Designing a nanobody against ribosomal protein L7/L12

The target is Streptomyces 50S ribosomal protein L7/L12, or possibly one domain of it: MTVEYLIAICDDIPHDVLLIAPGPDPLAVAQAVRRLSGLSLWRSKLLVDQAPVVILECIPEDAATLAATALREAGAKAEVRQQPQ

The starting binder is a nanobody (VHH): QVQLVESGGGLVQPGRSLRLSCAASGYDVDVRSMAWYRQAPGKQRELVASISNLGYTRYADSVKGRFTISRDNGKNTVYLQMNSLKPEDTAVYYCNVGRNEYWGQGTQVTVSS

This is the structural model for those sequences.
Amino acid sequence: MTVEYLIAICDDIPHDVLLIAPGPDPLAVAQAVRRLSGLSLWRSKLLVDQAPVVILECIPEDAATLAATALREAGAKAEVRQQPQ
Amino acid sequence: QVQLVESGGGLVQPGRSLRLSCAASGYDVDVRSMAWYRQAPGKQRELVASISNLGYTRYADSVKGRFTISRDNGKNTVYLQMNSLKPEDTAVYYCNVGRNEYWGQGTQVTVSS
């Protein structure tokens, strides 16, 4: 598997995306995590099973908001949290 | 279990470049951010640069345009390319994985005539 880095410069305070609970369909949530993180489906499922868990670290607020929305659309409870400085 | 091995520090003249490396072993850093911090004598440790697993970067204002953080997930390694070095960049540079989990032992960078 080839992972390409997105080159992005962020001047905003970085944010984390927290998966609070997977909801009724943890596999759908794992597929969302795979798309958001680039992890394999198996790694994504293991991560989801650890909820509450941080699934994305140190990303811009806009990206974190989109990620949380995708998780909620899959049925999860998710939050965006500002990193302390 | 996680080990961070830093390299690339040294003594250089102002205006020159150094490249720091930090290789992580004992754990896959796949969702973690990686970062470089520095601490000069008499000062608090400060963030220099960070990079998410997806490549989002953040830089201290004092190094923007001169330093570049990058990572190679295939080698579990984070790099700091430091160009146009100034005496004010003199510090011990620390590698960090996750905000509070793992730190390297530090590598000295000294910029002096």

The target site centers on strand residues Ala8 to Cys10 and Ile55 to Ile59. Around them lie a loop from Asp11 to Pro14, the acidic Asp16, a mostly helical patch containing Ser37, Leu39, Arg43 and Leu47, and the tail from Gln83 to Gln85. Numbering is sequential along each chain and follows no antibody scheme.

All structures and outcomes here are computed, not measured. Each variant is compared with the parent sequence, meaning the best design so far, and every replacement is in the binder.

With glycine in place of Asp28 in CDR1 and methionine in place of Thr57 in CDR2, predicted affinity increases. Met57 keeps threonine's backbone pairing with target Cys10 and extends it to Ala8. Asp28 has no steady partner, and Gly28 only grazes target Arg43, but binder Tyr27 now hydrogen-bonds to target Gln50 and binder Tyr59 meets target Ile9. Longer strand pairing or a more flexible CDR1 could be responsible. Both replacements carry forward.

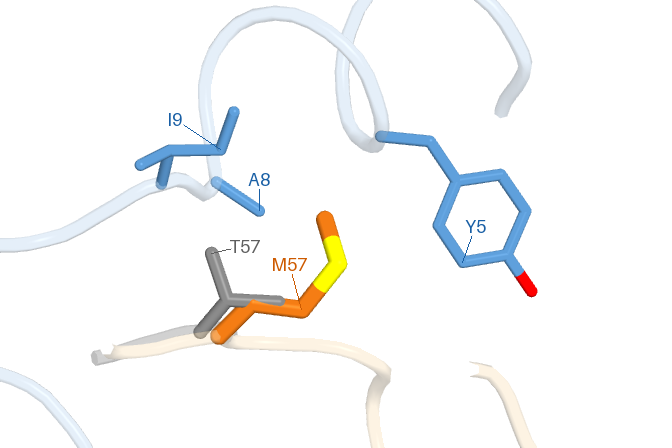
Methionine in place of Thr57 near target Tyr5, Ala8 and Ile9, with the old side chain gray, the new one orange and target residues blue. The close-ups each come from a single predicted structure, whose polar contacts are dashed; the description keeps to bonds found in a majority of the models.

Phenylalanine in place of Ser33 in CDR1, with isoleucine in place of Arg58 in CDR2, is disfavored by the calculation. Phe33 keeps the backbone hydrogen bond to target Glu57 but lacks serine's side-chain bond. Ile58 still touches target Pro14 while losing Cys10 and the hydrogen bond to the Asp12 backbone. Either replacement could account for the decline.

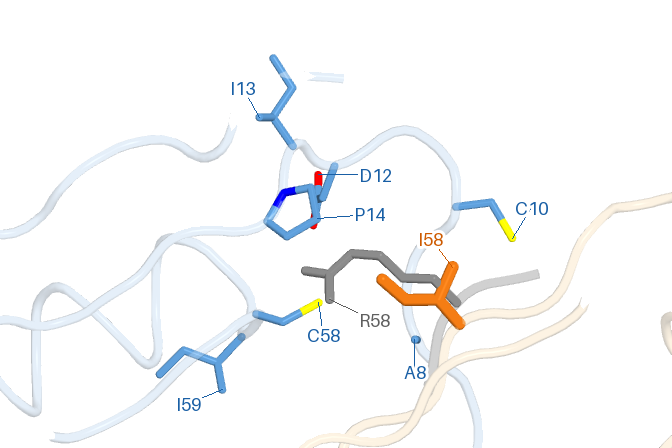
Isoleucine in place of Arg58, near target Cys10, Asp12 and Pro14.

The variant with isoleucine in place of Val31 in CDR1 is expected to be a stronger binder. Both side chains rest against target Leu39 and Leu47, so the extra carbon may fill this hydrophobic patch better. Binder Arg58 also gains a salt bridge to target Asp12. Ile31 joins the parent sequence.

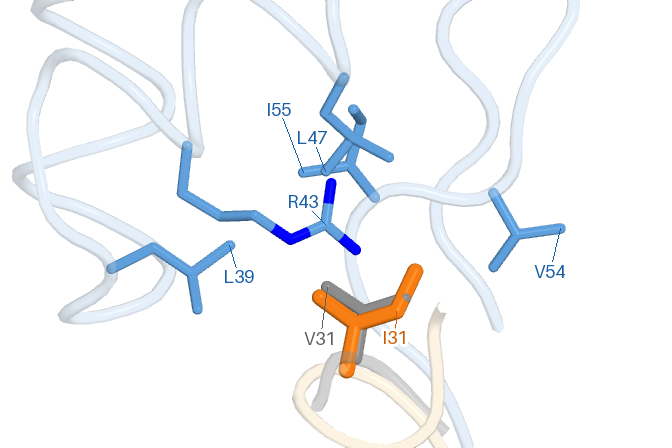
Isoleucine in place of Val31, near target Leu39, Leu47 and Ile55.

With aspartate in place of Ser50 in CDR2, predicted affinity decreases sharply. Serine brushes target Cys58, whereas aspartate finds no steady partner. Binder Tyr56 also loses target Cys10, and binder Arg58 loses its bonds to target Asp12. An unpaired negative charge near this acidic surface may unsettle CDR2.

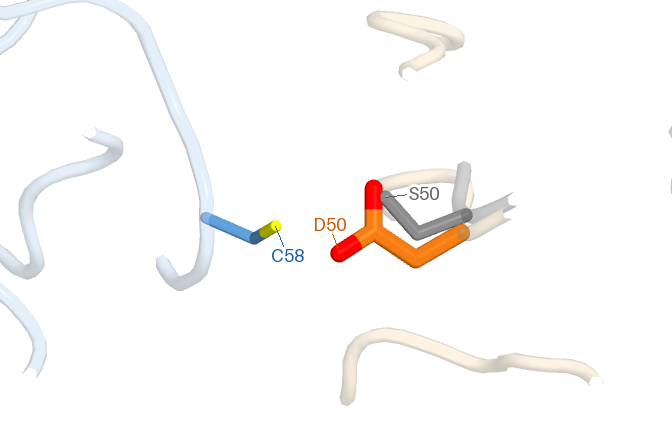
Aspartate in place of Ser50, near target Cys58.

Glutamate in place of Asp30 in CDR1 is expected to give a weaker binder. The salt bridge to target Arg43 and contact with Leu39 survive, but close packing against Arg43 does not. The shorter acid seems to fit better, even though this variant adds a hydrogen bond from binder Asn53 to the target Ser37 backbone.

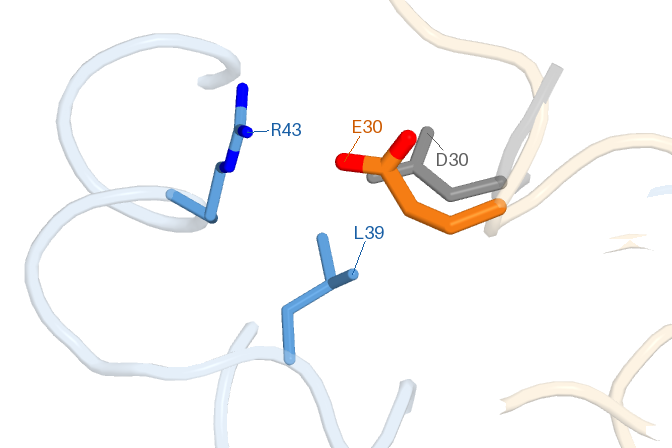
Glutamate in place of Asp30, near target Leu39 and Arg43.

Lysine in place of Arg99 in CDR3 is disfavored by the calculation. It retains the salt bridges to target Asp16 and Glu57, still touches Gln83, and adds contact with Cys58. These contacts do not explain the decline.

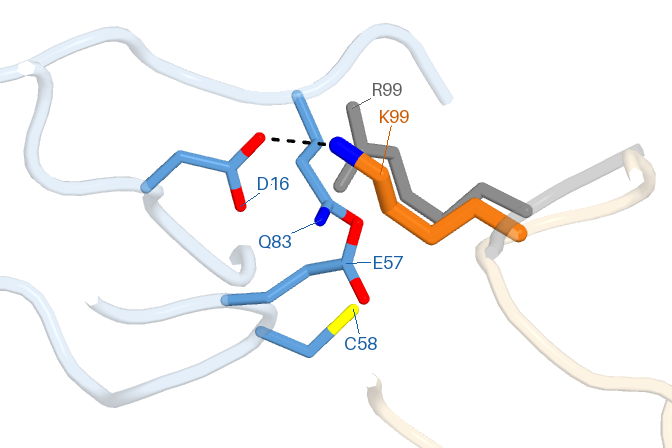
Lysine in place of Arg99, near target Asp16, Glu57, Cys58 and Gln83.

Valine in place of Gly98 in CDR3 greatly decreases predicted affinity. Glycine only skims target Glu57, while valine presses against Glu57 and Cys58. Binder Ser33 loses its side-chain bond to Glu57, and binder Arg58 loses its salt bridge to target Asp12 and its bond to the Cys58 backbone. The added bulk probably displaces better interactions.

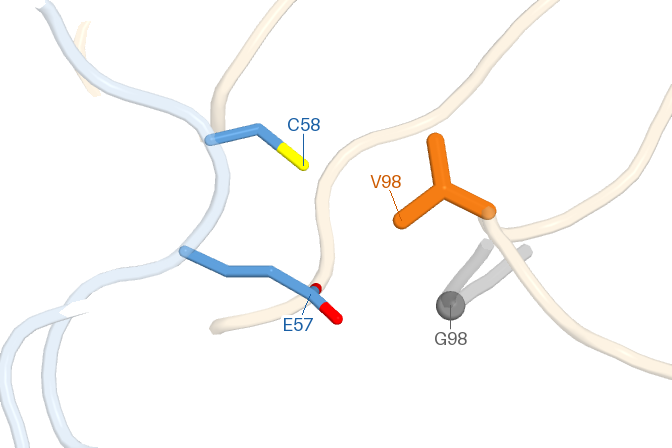
Valine in place of Gly98, near target Glu57 and Cys58.

With alanine in place of Arg58, the nanobody is expected to be a much weaker binder. Arginine lies against target Cys10 and Pro14, hydrogen-bonds to the Asp12 and Cys58 backbones, and pairs with the Asp12 charge. Alanine hardly reaches Cys10 and Asp11. The binder shifts, losing the strand pairing of its Met57 and the packing of its Tyr59, which suggests that Arg58 anchors this stretch.

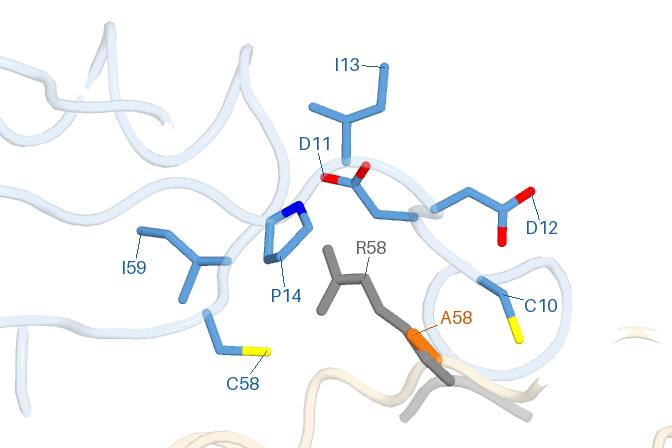
Alanine in place of Arg58, near target Cys10, Asp11, Asp12 and Pro14.

Serine in place of Gly55 and arginine in place of Tyr56, both in CDR2, are together strongly disfavored by the calculation. In the parent sequence, Gly55 lightly touches target Ala8, and Tyr56 sits among target Ala8, Cys10, Ile59 and Pro60. The variant has no reliably modelled binding position. A charge on that nonpolar patch is a plausible cause, though the serine may contribute.

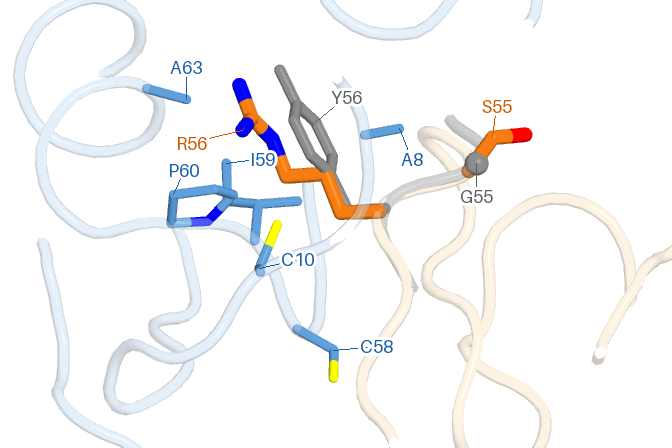
Serine in place of Gly55 and arginine in place of Tyr56, overlaid on the parent's pose near target Ala8, Cys10, Ile59 and Pro60.

With tyrosine in place of Leu54 in CDR2 and serine in place of Gly98, predicted affinity decreases steeply. Tyr54 keeps leucine's contact with target Ser37 but loses Leu56, while Ser98 gains a hydrogen bond to target Glu57. Binder Tyr56 and Arg58 no longer nestle against target Cys10, and the salt bridge to target Asp12 goes. Either larger side chain might disturb the fit.

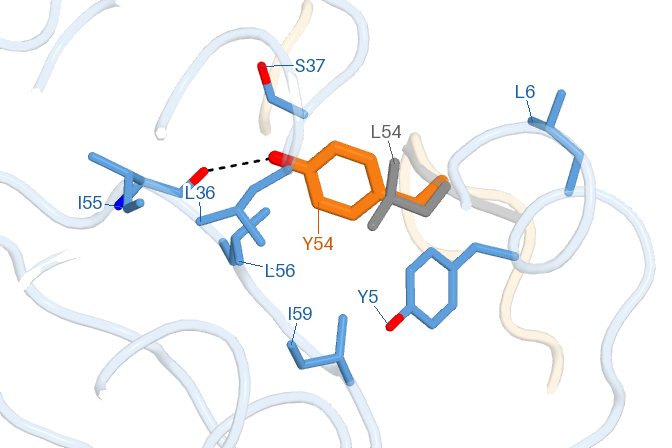
Tyrosine in place of Leu54, near target Leu36, Ser37 and Leu56.

Leucine in place of Arg99 is expected to make a weaker binder. It touches target Gln83 and Pro84 but cannot form arginine's salt bridges to Asp16 and Glu57, and binder Tyr56 and Arg58 lose some contacts too. The missing charge may matter, although the lysine result suggests that arginine's shape also counts.

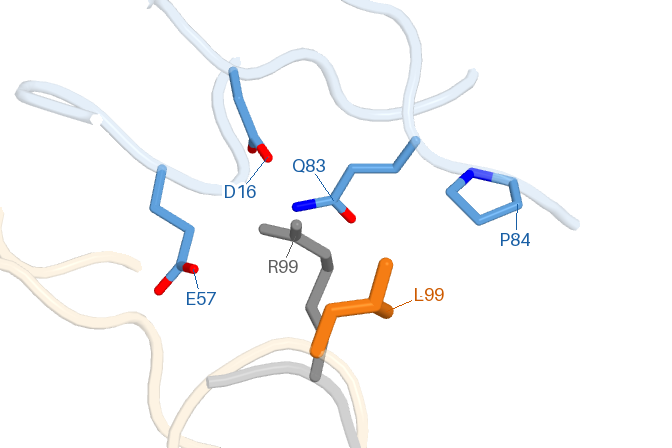
Leucine in place of Arg99, near target Asp16, Glu57, Gln83 and Pro84.

Serine in place of Tyr56 brings a large decrease in predicted affinity. Without the ring that covers target Ala8, Cys10, Ile59 and Pro60, the binder cannot be placed with confidence. This single replacement points to Tyr56 itself, probably because serine is too small and polar to cover that patch.

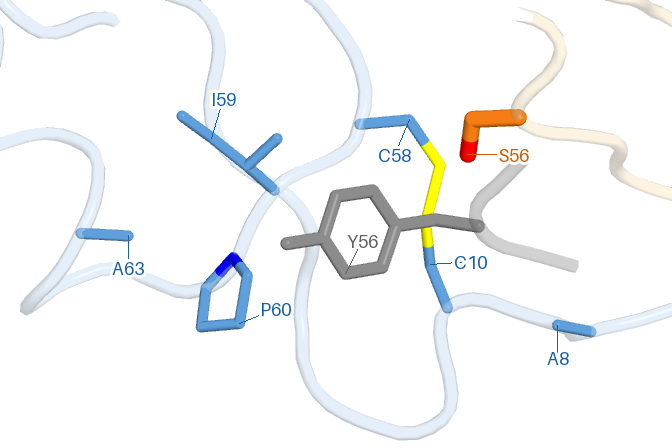
Serine in place of Tyr56, near target Ala8, Cys10, Ile59 and Pro60.

Tyrosine in place of Ser33, combined with histidine in place of Asn53 in CDR2, is disfavored by the calculation. Tyr33 keeps the backbone bond to target Glu57 but loses the side-chain one. His53 hydrogen-bonds to the backbone of target Ser37, which asparagine only grazes. Elsewhere, binder Asp30 loses target Leu39 and binder Arg58 loses target Cys58. The effects of the two replacements cannot be separated.

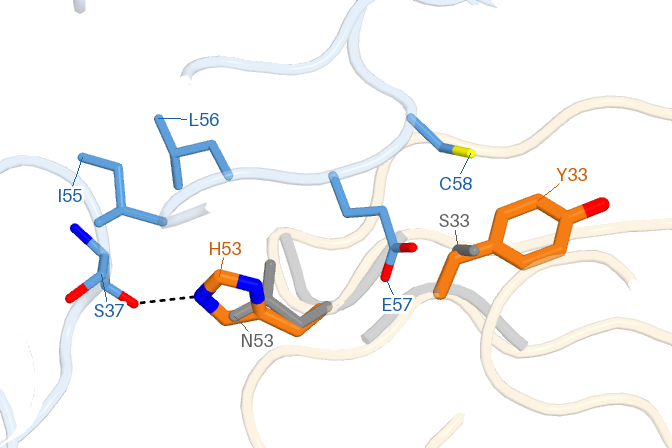
Tyrosine in place of Ser33 and histidine in place of Asn53, near target Ser37, Glu57 and Cys58.

The variant with asparagine in place of Tyr59 in CDR2 is expected to be a far weaker binder. Tyrosine leans on target Ile9, whereas asparagine makes no lasting contact. Neighboring binder Arg58 loses its salt bridge to target Asp12 and its bond to the Cys58 backbone, so the ring may both cover Ile9 and steady its neighbor.

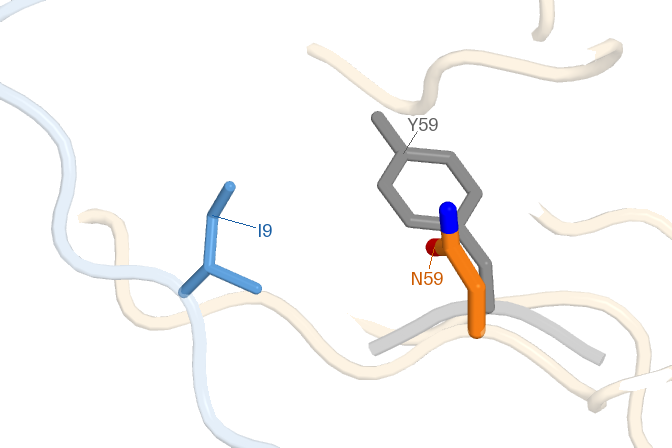
Asparagine in place of Tyr59, near target Ile9.

With asparagine in place of Tyr56 and lysine in place of Arg58, predicted affinity decreases greatly. Asn56 trades nonpolar packing for hydrogen bonds to the target backbone at Ala8 and Glu57. Lys58 still touches target Cys10 but leaves Asp12, Pro14 and Cys58 for Gln83 and Pro84. The binder shifts, and its Arg32 loses a salt bridge to target Glu57. The new contacts apparently do not make up for the old ones.

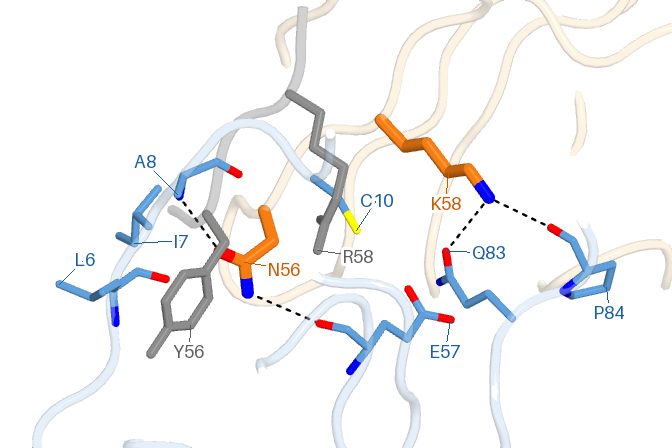
Asparagine in place of Tyr56 and lysine in place of Arg58, near target Ala8, Cys10, Glu57, Gln83 and Pro84.

Arginine in place of Ser33 is favored by the calculation. It keeps the backbone bond to target Glu57 and the packing against Glu57 and Cys58. Serine's side-chain bond is lost, as with phenylalanine and tyrosine, so that bond appears dispensable. Binder Leu47, in the framework, and Ser50 now reach target Gln85, and binder Asn53 bonds to the target Ser37 backbone. These gains may help, as may a positive charge near Glu57, although Arg33 forms no salt bridge. Arg33 enters the parent sequence.

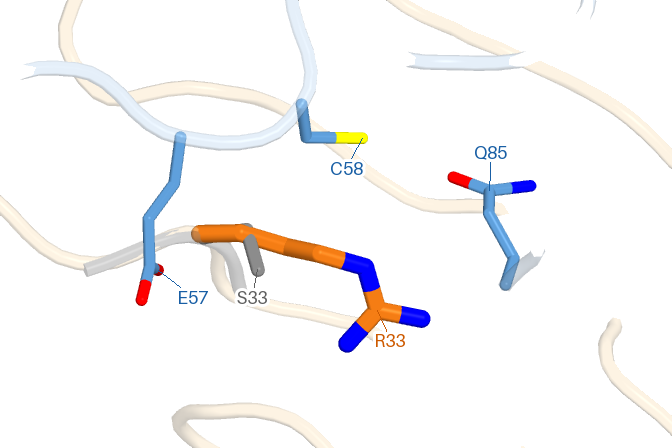
Arginine in place of Ser33, near target Glu57, Cys58 and Gln85.

Isoleucine in place of Leu54, with arginine in place of Tyr56, is expected to give a much weaker binder. In the parent sequence, Leu54 meets target Ser37 and Leu56, and Tyr56 covers target Cys10, Ile59 and Pro60. The variant yields no dependable model of the complex. Losing the ring is the likely cause, given the other variants at position 56, but isoleucine is not tested alone.

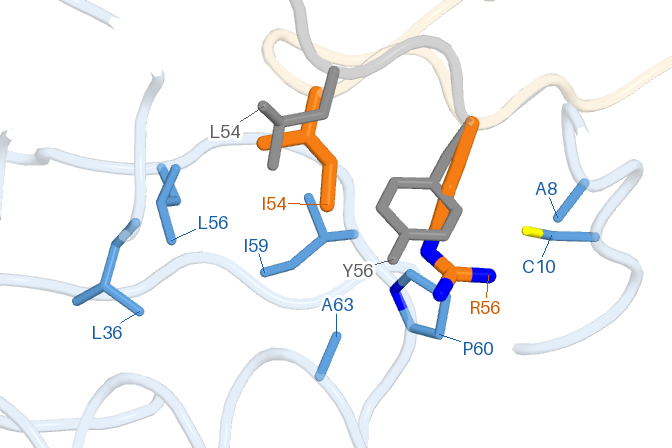
Isoleucine in place of Leu54 and arginine in place of Tyr56, overlaid on the parent's pose near target Cys10, Leu56, Ile59 and Pro60.

The best design overall carries Gly28, Ile31, Arg33 and Met57. Its interface is modelled with confidence, and it is expected to be a much stronger binder than the starting nanobody.

Its sequence is: QVQLVESGGGLVQPGRSLRLSCAASGYGVDIRRMAWYRQAPGKQRELVASISNLGYMRYADSVKGRFTISRDNGKNTVYLQMNSLKPEDTAVYYCNVGRNEYWGQGTQVTVSS

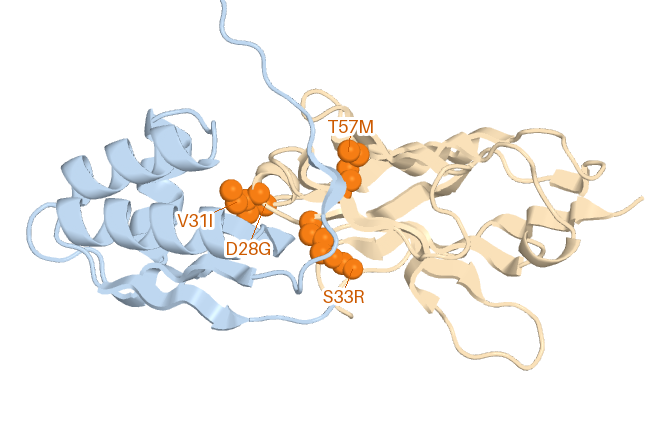
The final complex, with the target pale blue, the binder pale orange and side chains that differ from the start as orange spheres.

Against this target, the predictions favor an interface built on binder residues 56 to 59. That means a tyrosine at 56 over target Cys10, Ile59 and Pro60, backbone pairing from 57 to target Ala8 and Cys10, an arginine at 58 reaching the target's Asp12 loop, and a tyrosine at 59 against target Ile9. Around this core, they favor a short acid at 30 for target Arg43, isoleucine at 31 for target Leu39 and Leu47, and arginines at 33 and 99 near target Glu57 and Asp16.

The predictions disfavor small polar or charged substitutes for those tyrosines, an acid at binder position 50, and bulk at 98. Even charge-preserving replacements at 30 and 99 lower predicted affinity, and a new contact seems to be worth little when it disturbs the CDR2 core.